Client: What surface does this minibinder cover on the DUF7417 domain-containing protein?

Consultant: It covers an acidic patch and a stretch near the target's C-terminus that mixes hydrophobic and acidic side chains. All structures here are computed, so every effect on binding is a prediction rather than a measurement.

Client: Here is the target: MSRMGELVIDMISYESGELDSDDAMDLFATLIKSGMAWTLQGDYGRTARALIDRGLIDEDGDITPLVLEVDWL

And the 89-residue starting binder: SVTKKDIEEKIEEVRKEAEDVDKNSKNPKQREFAKIVLKELKEKEQELKDIVNNKDLSGKEFQRNLAELFNITRHFGKLFKLLLRQAAQ

Here is the predicted structure of the unmutated complex.
Amino acid sequence: MSRMGELVIDMISYESGELDSDDAMDLFATLIKSGMAWTLQGDYGRTARALIDRGLIDEDGDITPLVLEVDWL
Amino acid sequence: SVTKKDIEEKIEEVRKEAEDVDKNSKNPKQREFAKIVLKELKEKEQELKDIVNNKDLSGKEFQRNLAELFNITRHFGKLFKLLLRQAAQ
């Protein structure tokens, strides 16, 4: 399975509410790193910005250790 | 249904991984993450004790609390693995 194919499958699962929260975190890290978070439909951009504003993912798309210390869901 | 033992086993699984990383990883960020995980697992152990010792929980409430703690603990272990992978890149 290509890396684009894996990404699309995760996005479909996310949009259907079937993606586990840690896999969703990984998805958004990938989308931010690639820049796709800002070009997809607006929910992705709003969600990515919220994750960054809360300090759970940084501006470079790296997940921060704060995810280990707070209930972010 | 989730039992006290199921949660204890999940905590021990994550603890063993974190202890191994803390002792053996050459990556200082990974060792730092492991120390955080070990601290947080003590809090999850205490939460388990609090659920088990709470005489006021109905059987349904008891099971709901155990299921929630198990899911939180499993999720926590997966986040640890994501951080370890990220630090290794």
């Amino acid at each position: 399975m290509s890396r684009m194919g894996e990404l699309v499958i995760d996005m479909i699962s996310y949009e259907s509410g079937e993606l586990d929260s840690d896999d969703a975190m990984d998805l958004f890290a990938t989308l931010i790193k690639s820049g796709m978070a800002w070009t997809l439909q607006g929910d992705y951009g709003r969600t990515a910005r919220a994750l960054i504003d809360r300090g759970l993912i940084d501006e470079d798309g790296d997940i921060t250790p704060l995810v280990l210390e707070v209930d972010w869901l | 249904s989730v039992t006290k033992k199921d949660i204890e086993e999940k905590i021990e699984e994550v603890r063993k991984e974190a202890e191994d990383v803390d002792k053996n990883s050459k990556n200082p960020k990974q060792r730092e993450f492991a120390k955080i995980v070990l601290k947080e697992l003590k809090e999850k152990e205490q939460e388990l004790k609090d659920i088990v010792n709470n005489k006021d929980l109905s059987g349904k409430e008891f099971q709901r609390n155990l299921a929630e703690l198990f899911n939180i603990t499993r999720h926590f272990g997966k986040l640890f693995k994501l951080l370890l992978r990220q630090a290794a890149q």

Call the best design so far the baseline. Binder Ile36, in helix 2, rests against target Leu68 and Glu69. Is binding preserved with isoleucine 36 to asparagine?

Consultant: No, predicted binding is greatly reduced, with no reliable bound arrangement. A polar amide probably covers the target's leucine poorly.

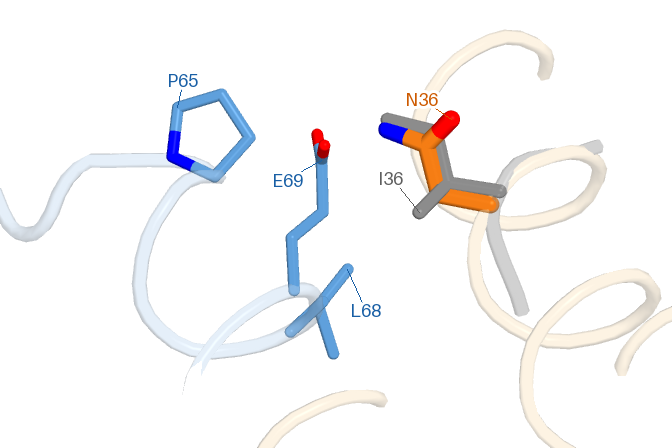
Isoleucine 36 to asparagine on the baseline pose, with the old side chain gray, the new one orange, and target Pro65, Leu68 and Glu69 blue. The close-ups each come from a single predicted structure, whose polar contacts are dashed; the text follows the consensus of the predictions, so the two can differ.

Client: In binder helix 3, Leu82 touches target Asp26 and Arg85 forms a salt bridge with it. Would leucine 82 to tyrosine plus arginine 85 to histidine bind less well?

Consultant: Yes, less well in the model, with uncertain placement. Histidine, shorter and mostly neutral, may lose the bridge, though tyrosine could also contribute.

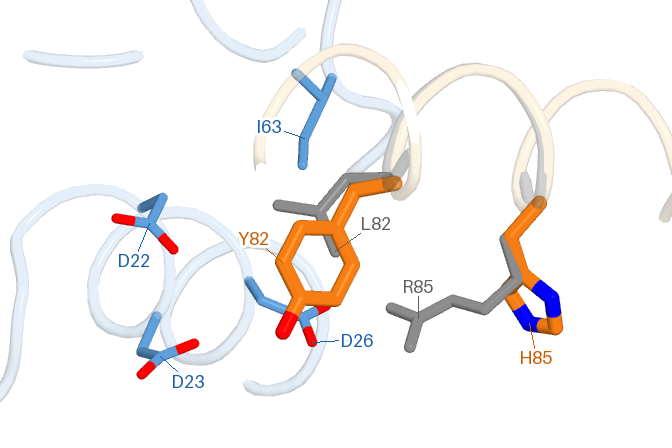
Leucine 82 to tyrosine and arginine 85 to histidine, overlaid near target Asp26 and Ile63.

Client: Binder Gln86 touches target Asp62 and Ile63, hydrogen bonding to the latter's backbone. Does binding rise after glutamine 86 to methionine plus arginine 85 to lysine?

Consultant: No, it is predicted to fall sharply, leaving the contacts unclear. Lysine keeps the charge, so its shorter reach or methionine's lack of an amide may be responsible.

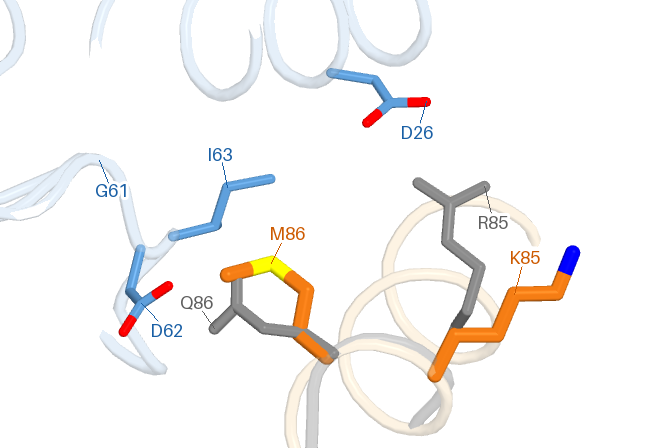
Glutamine 86 to methionine and arginine 85 to lysine, overlaid near target Asp26, Asp62 and Ile63.

Client: Binder Lys78 pairs with target Asp20 and Asp22, while binder Leu79 meets target Asp22, Val67 and Trp72. Would lysine 78 to arginine with leucine 79 to tryptophan tighten or loosen the grip?

Consultant: Loosen it greatly, the prediction says, and no dependable pose emerges. The rigid tryptophan ring may not fit, but the two effects cannot be separated.

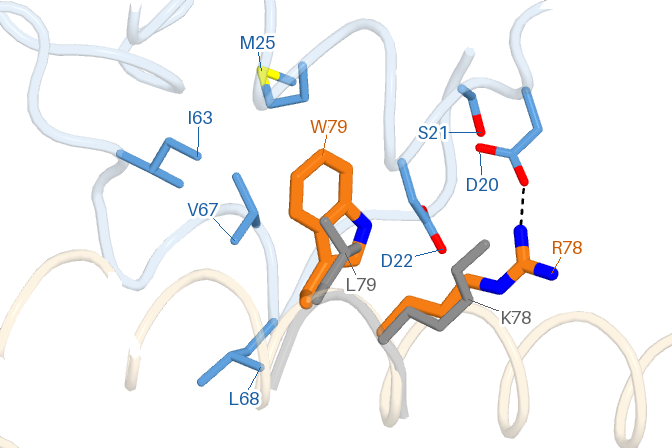
Lysine 78 to arginine and leucine 79 to tryptophan near target Asp20, Asp22 and Val67.

Client: Is arginine 85 to valine alone, at the bridge to target Asp26, expected to increase affinity?

Consultant: No; a large decrease is expected. The pose is uncertain, but valine cannot form a salt bridge, which suggests that this pairing matters.

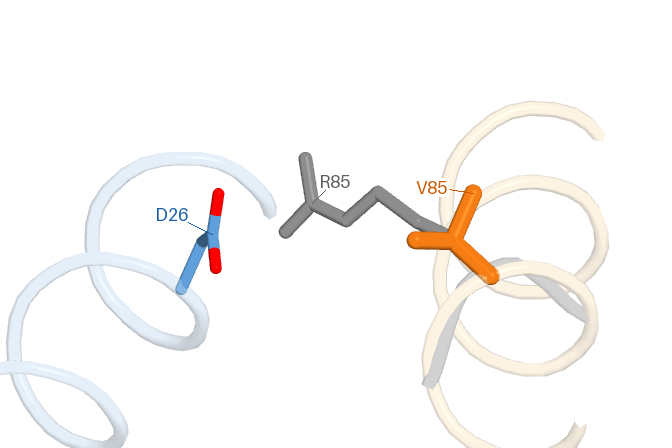
Arginine 85 to valine, overlaid near target Asp26.

Client: Binder Phe80 only grazes target Leu68. So if I introduce phenylalanine 80 to tyrosine with arginine 85 to glutamine, does binding go down?

Consultant: Yes, computed binding drops steeply, without a trustworthy pose. Losing the charge facing target Asp26 could suffice; the added hydroxyl's effect is unknown.

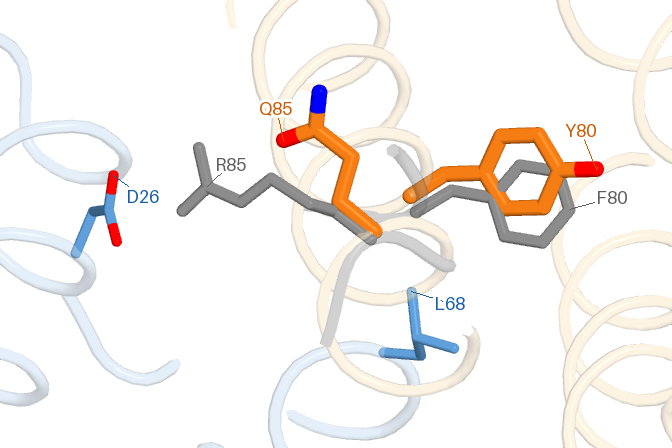
Phenylalanine 80 to tyrosine and arginine 85 to glutamine, overlaid near target Leu68 and Asp26.

Client: Binder Arg74 forms a salt bridge with target Asp20. Is binding preserved with arginine 74 to histidine?

Consultant: No, it is predicted to be much reduced, and placement is unresolved. Less positive charge beside the acidic patch is a plausible cause.

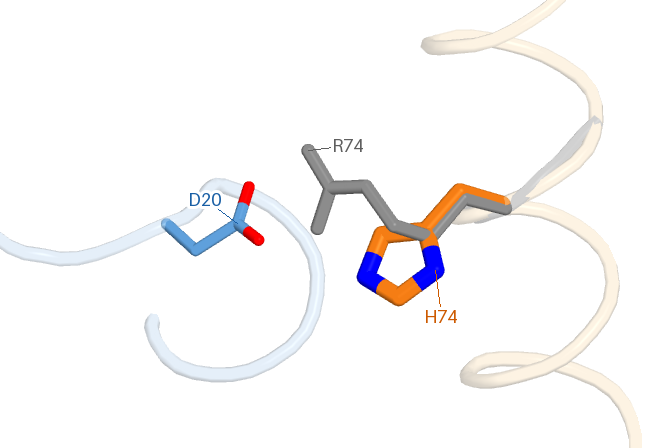
Arginine 74 to histidine, overlaid near target Asp20.

Client: Binder Ile36 and Leu83 both contact target Leu68, and the latter also meets target Ile63. Would isoleucine 36 to lysine plus leucine 83 to serine bind less well?

Consultant: Yes, far less well by prediction, with no settled arrangement. Either substitution could strip hydrophobic cover from the target's leucine.

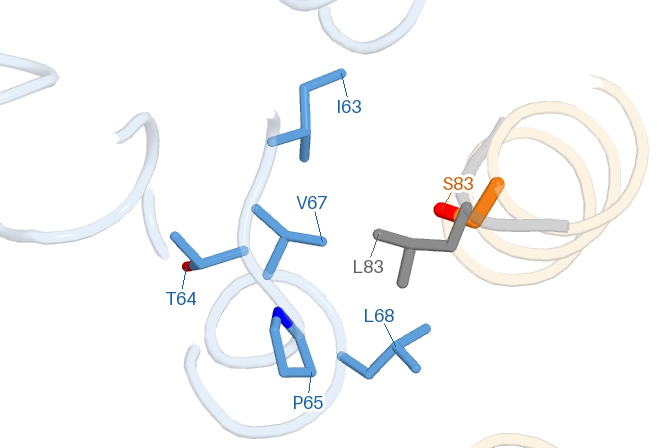
Leucine 83 to serine, overlaid near target Ile63, Pro65, Val67 and Leu68.

Client: Take lysine 78 to arginine, facing target Asp20 and Asp22, with glutamine 86 to lysine, at the target's Ile63 backbone. Does binding rise?

Consultant: No, modelled binding falls heavily and the contacts are uncertain. The backbone hydrogen bond may be lost, although arginine at binder position 78 also appears in another poor variant.

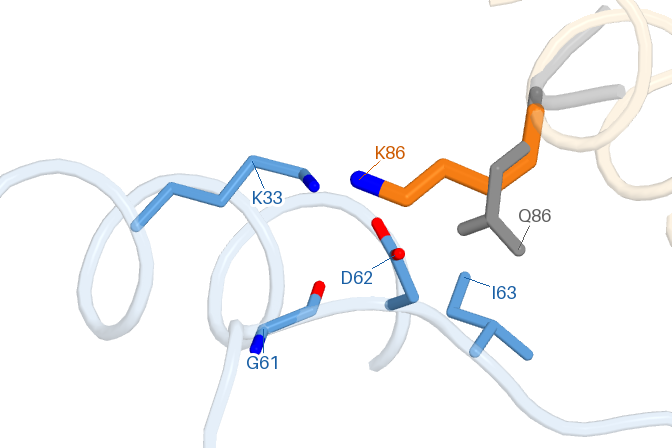
Glutamine 86 to lysine, overlaid near target Lys33, Asp62 and Ile63.

Client: Would leucine 79 to arginine, where the leucine lies against target Asp22, Val67 and Trp72, tighten or loosen the grip?

Consultant: Tighten it greatly, in the prediction, and this becomes the baseline. Arginine forms a salt bridge with target Asp22 and hydrogen bonds to the backbone of target Val67, Val70 and Trp72. Its flexible stem apparently preserves packing while its tip satisfies oxygens that leucine cannot. That seems to outweigh losses elsewhere, including the bridges from binder Arg74 to target Asp20 and binder Lys78 to target Asp22.

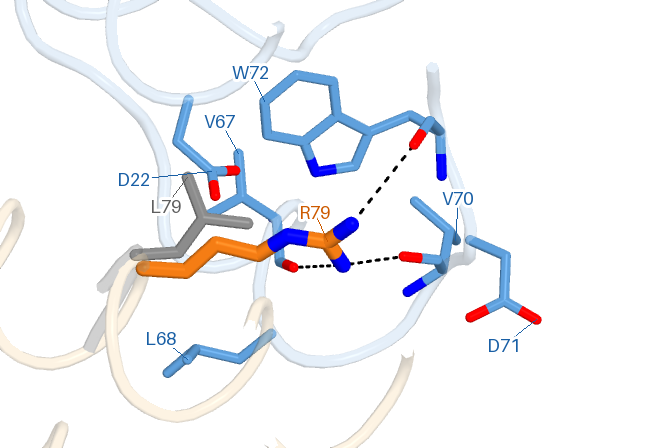
Leucine 79 to arginine near target Asp22, Val67, Val70 and Trp72.

Client: Binder Phe76 leans on target Leu68, and binder Lys78 now pairs with target Asp20 and Asp23. Is phenylalanine 76 to methionine plus lysine 78 to asparagine expected to increase affinity?

Consultant: Yes, an increase is expected, and both carry forward. Asparagine hydrogen bonds to target Asp22, while methionine hardly reaches target Leu68. Binder Ile36 and Glu40 gain contact with target Glu69, and binder Lys44 pairs with target Asp71. Helix 2 may therefore sit better, though neither substitution can be credited alone.

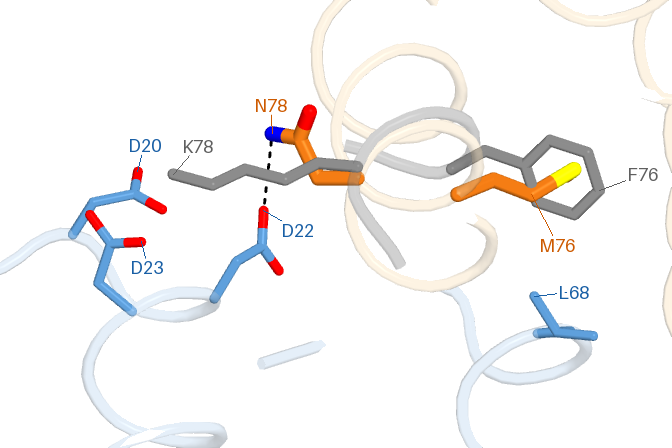
Phenylalanine 76 to methionine and lysine 78 to asparagine near target Asp20, Asp22, Asp23 and Leu68.

Client: Binder Ile36 touches target Leu68 and Glu69; binder Arg79 holds target Asp22 and nearby backbone. If I introduce isoleucine 36 to glycine and arginine 79 to glutamine, does binding go down?

Consultant: Yes, predicted binding drops sharply, with no credible pose. Glycine removes a packing side chain and glutamine lacks arginine's charge and reach, so both may hurt.

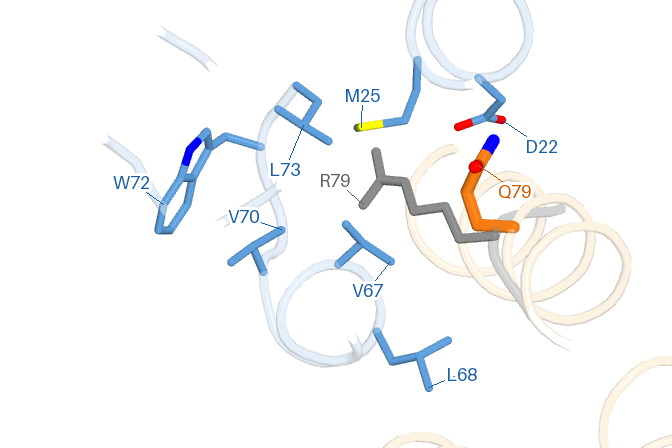
Arginine 79 to glutamine, overlaid near target Asp22, Val67 and Val70.

Client: Binder Glu40 sits against the likewise negative target Glu69, and binder Phe80 brushes target Leu68. Is binding preserved with glutamate 40 to arginine plus phenylalanine 80 to leucine?

Consultant: Preserved and improved in the model, so both join the baseline. Arginine bridges to target Asp71 and hydrogen bonds to the backbone of target Leu68 and Glu69, while leucine stays marginal. Binder Phe33 gains contact with target Leu68, and binder Ile72 with target Trp72. Replacing repulsion with attraction is a likely explanation, but no variant isolates it.

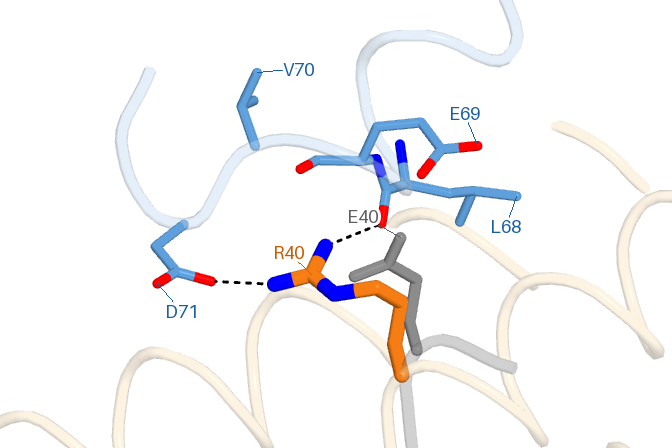
Glutamate 40 to arginine near target Leu68, Glu69 and Asp71.

Client: Binder Asn78 hydrogen bonds to target Asp22. Would reverting asparagine 78 to lysine bind less well than the baseline?

Consultant: No, about as well by prediction, and the baseline keeps asparagine. Lysine trades that bond for bridges to target Asp20 and Asp23, apparently an even exchange.

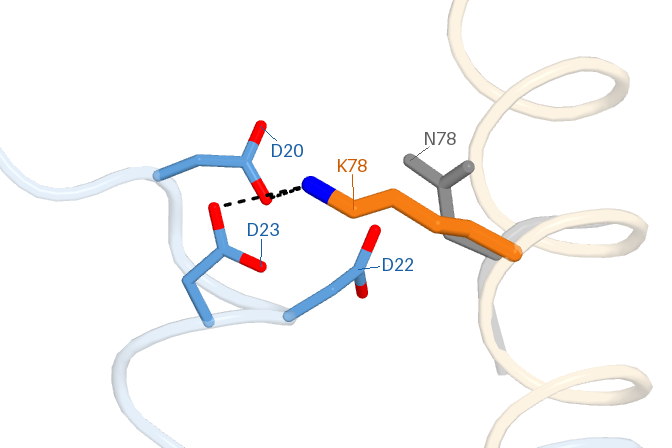
Asparagine 78 to lysine near target Asp20, Asp22 and Asp23.

Client: Binder Ile36 and Val37 both press against target Leu68. Does binding rise after isoleucine 36 to histidine with valine 37 to aspartate?

Consultant: No, it is computed to fall steeply, without a clear pose. Polar groups probably suit that leucine poorly, and aspartate adds negative charge near an acidic surface.

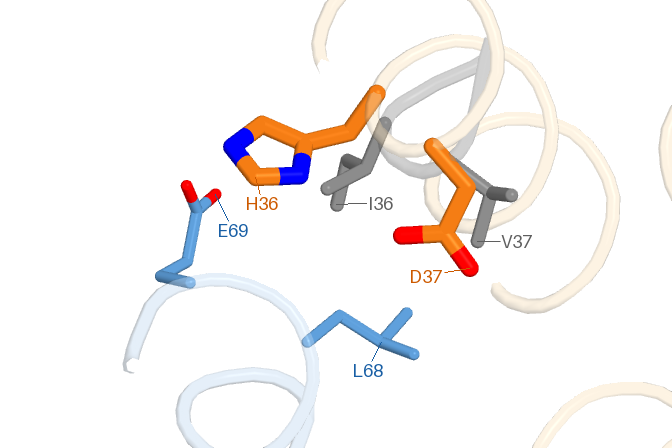
Isoleucine 36 to histidine and valine 37 to aspartate, overlaid near target Leu68 and Glu69.

Client: Binder Leu82 now touches target Asp22, Asp26 and Ile63. Would leucine 82 to lysine tighten or loosen the grip?

Consultant: Loosen it, according to the prediction. Lysine gains a bridge to target Asp26, but binder His75 loses its hydrogen bond to target Asp22, and binder Asn78 and Leu83 lose some packing. The new pairing may not repay that disturbance.

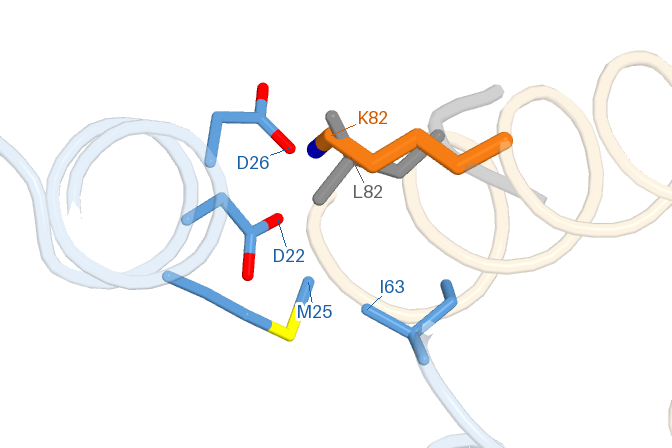
Leucine 82 to lysine near target Asp22, Met25, Asp26 and Ile63.

Client: Which design ranks highest overall?

Consultant: The one combining glutamate 40 to arginine, phenylalanine 76 to methionine, lysine 78 to asparagine, leucine 79 to arginine and phenylalanine 80 to leucine. It is predicted to bind far better than the start, with a confidently modelled interface.

Its sequence is: SVTKKDIEEKIEEVRKEAEDVDKNSKNPKQREFAKIVLKRLKEKEQELKDIVNNKDLSGKEFQRNLAELFNITRHMGNRLKLLLRQAAQ

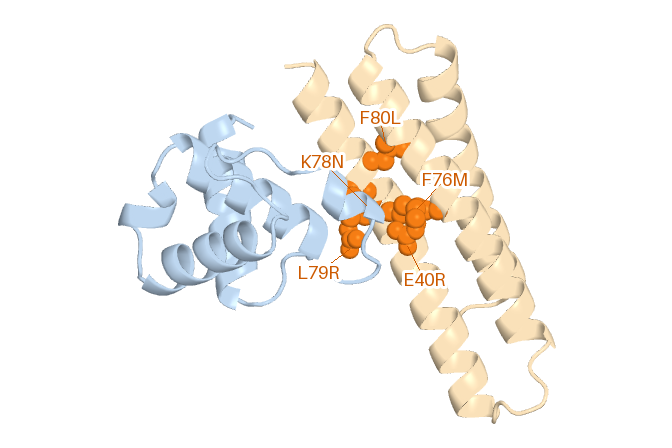
The final complex, with the target pale blue, the binder pale orange, and side chains that differ from the start as orange spheres.

Client: What does this target want from a binder?

Consultant: The predictions favor arginines that reach both a carboxylate and backbone oxygens: most clearly binder Arg79 at target Asp22, and probably binder Arg40 at target Asp71. They favor keeping binder Arg74 and Arg85 opposite target Asp20 and Asp26, and, less certainly, binder Gln86 at the target's Ile63 backbone. Around target Leu68, the favored design has hydrophobic side chains at binder positions 33, 36, 37 and 83. Binder position 78 accepts asparagine or lysine.

They argue against polar replacements in that hydrophobic cluster, and against assuming that any added positive charge helps: at binder position 82, leucine ranks above lysine despite the latter's salt bridge.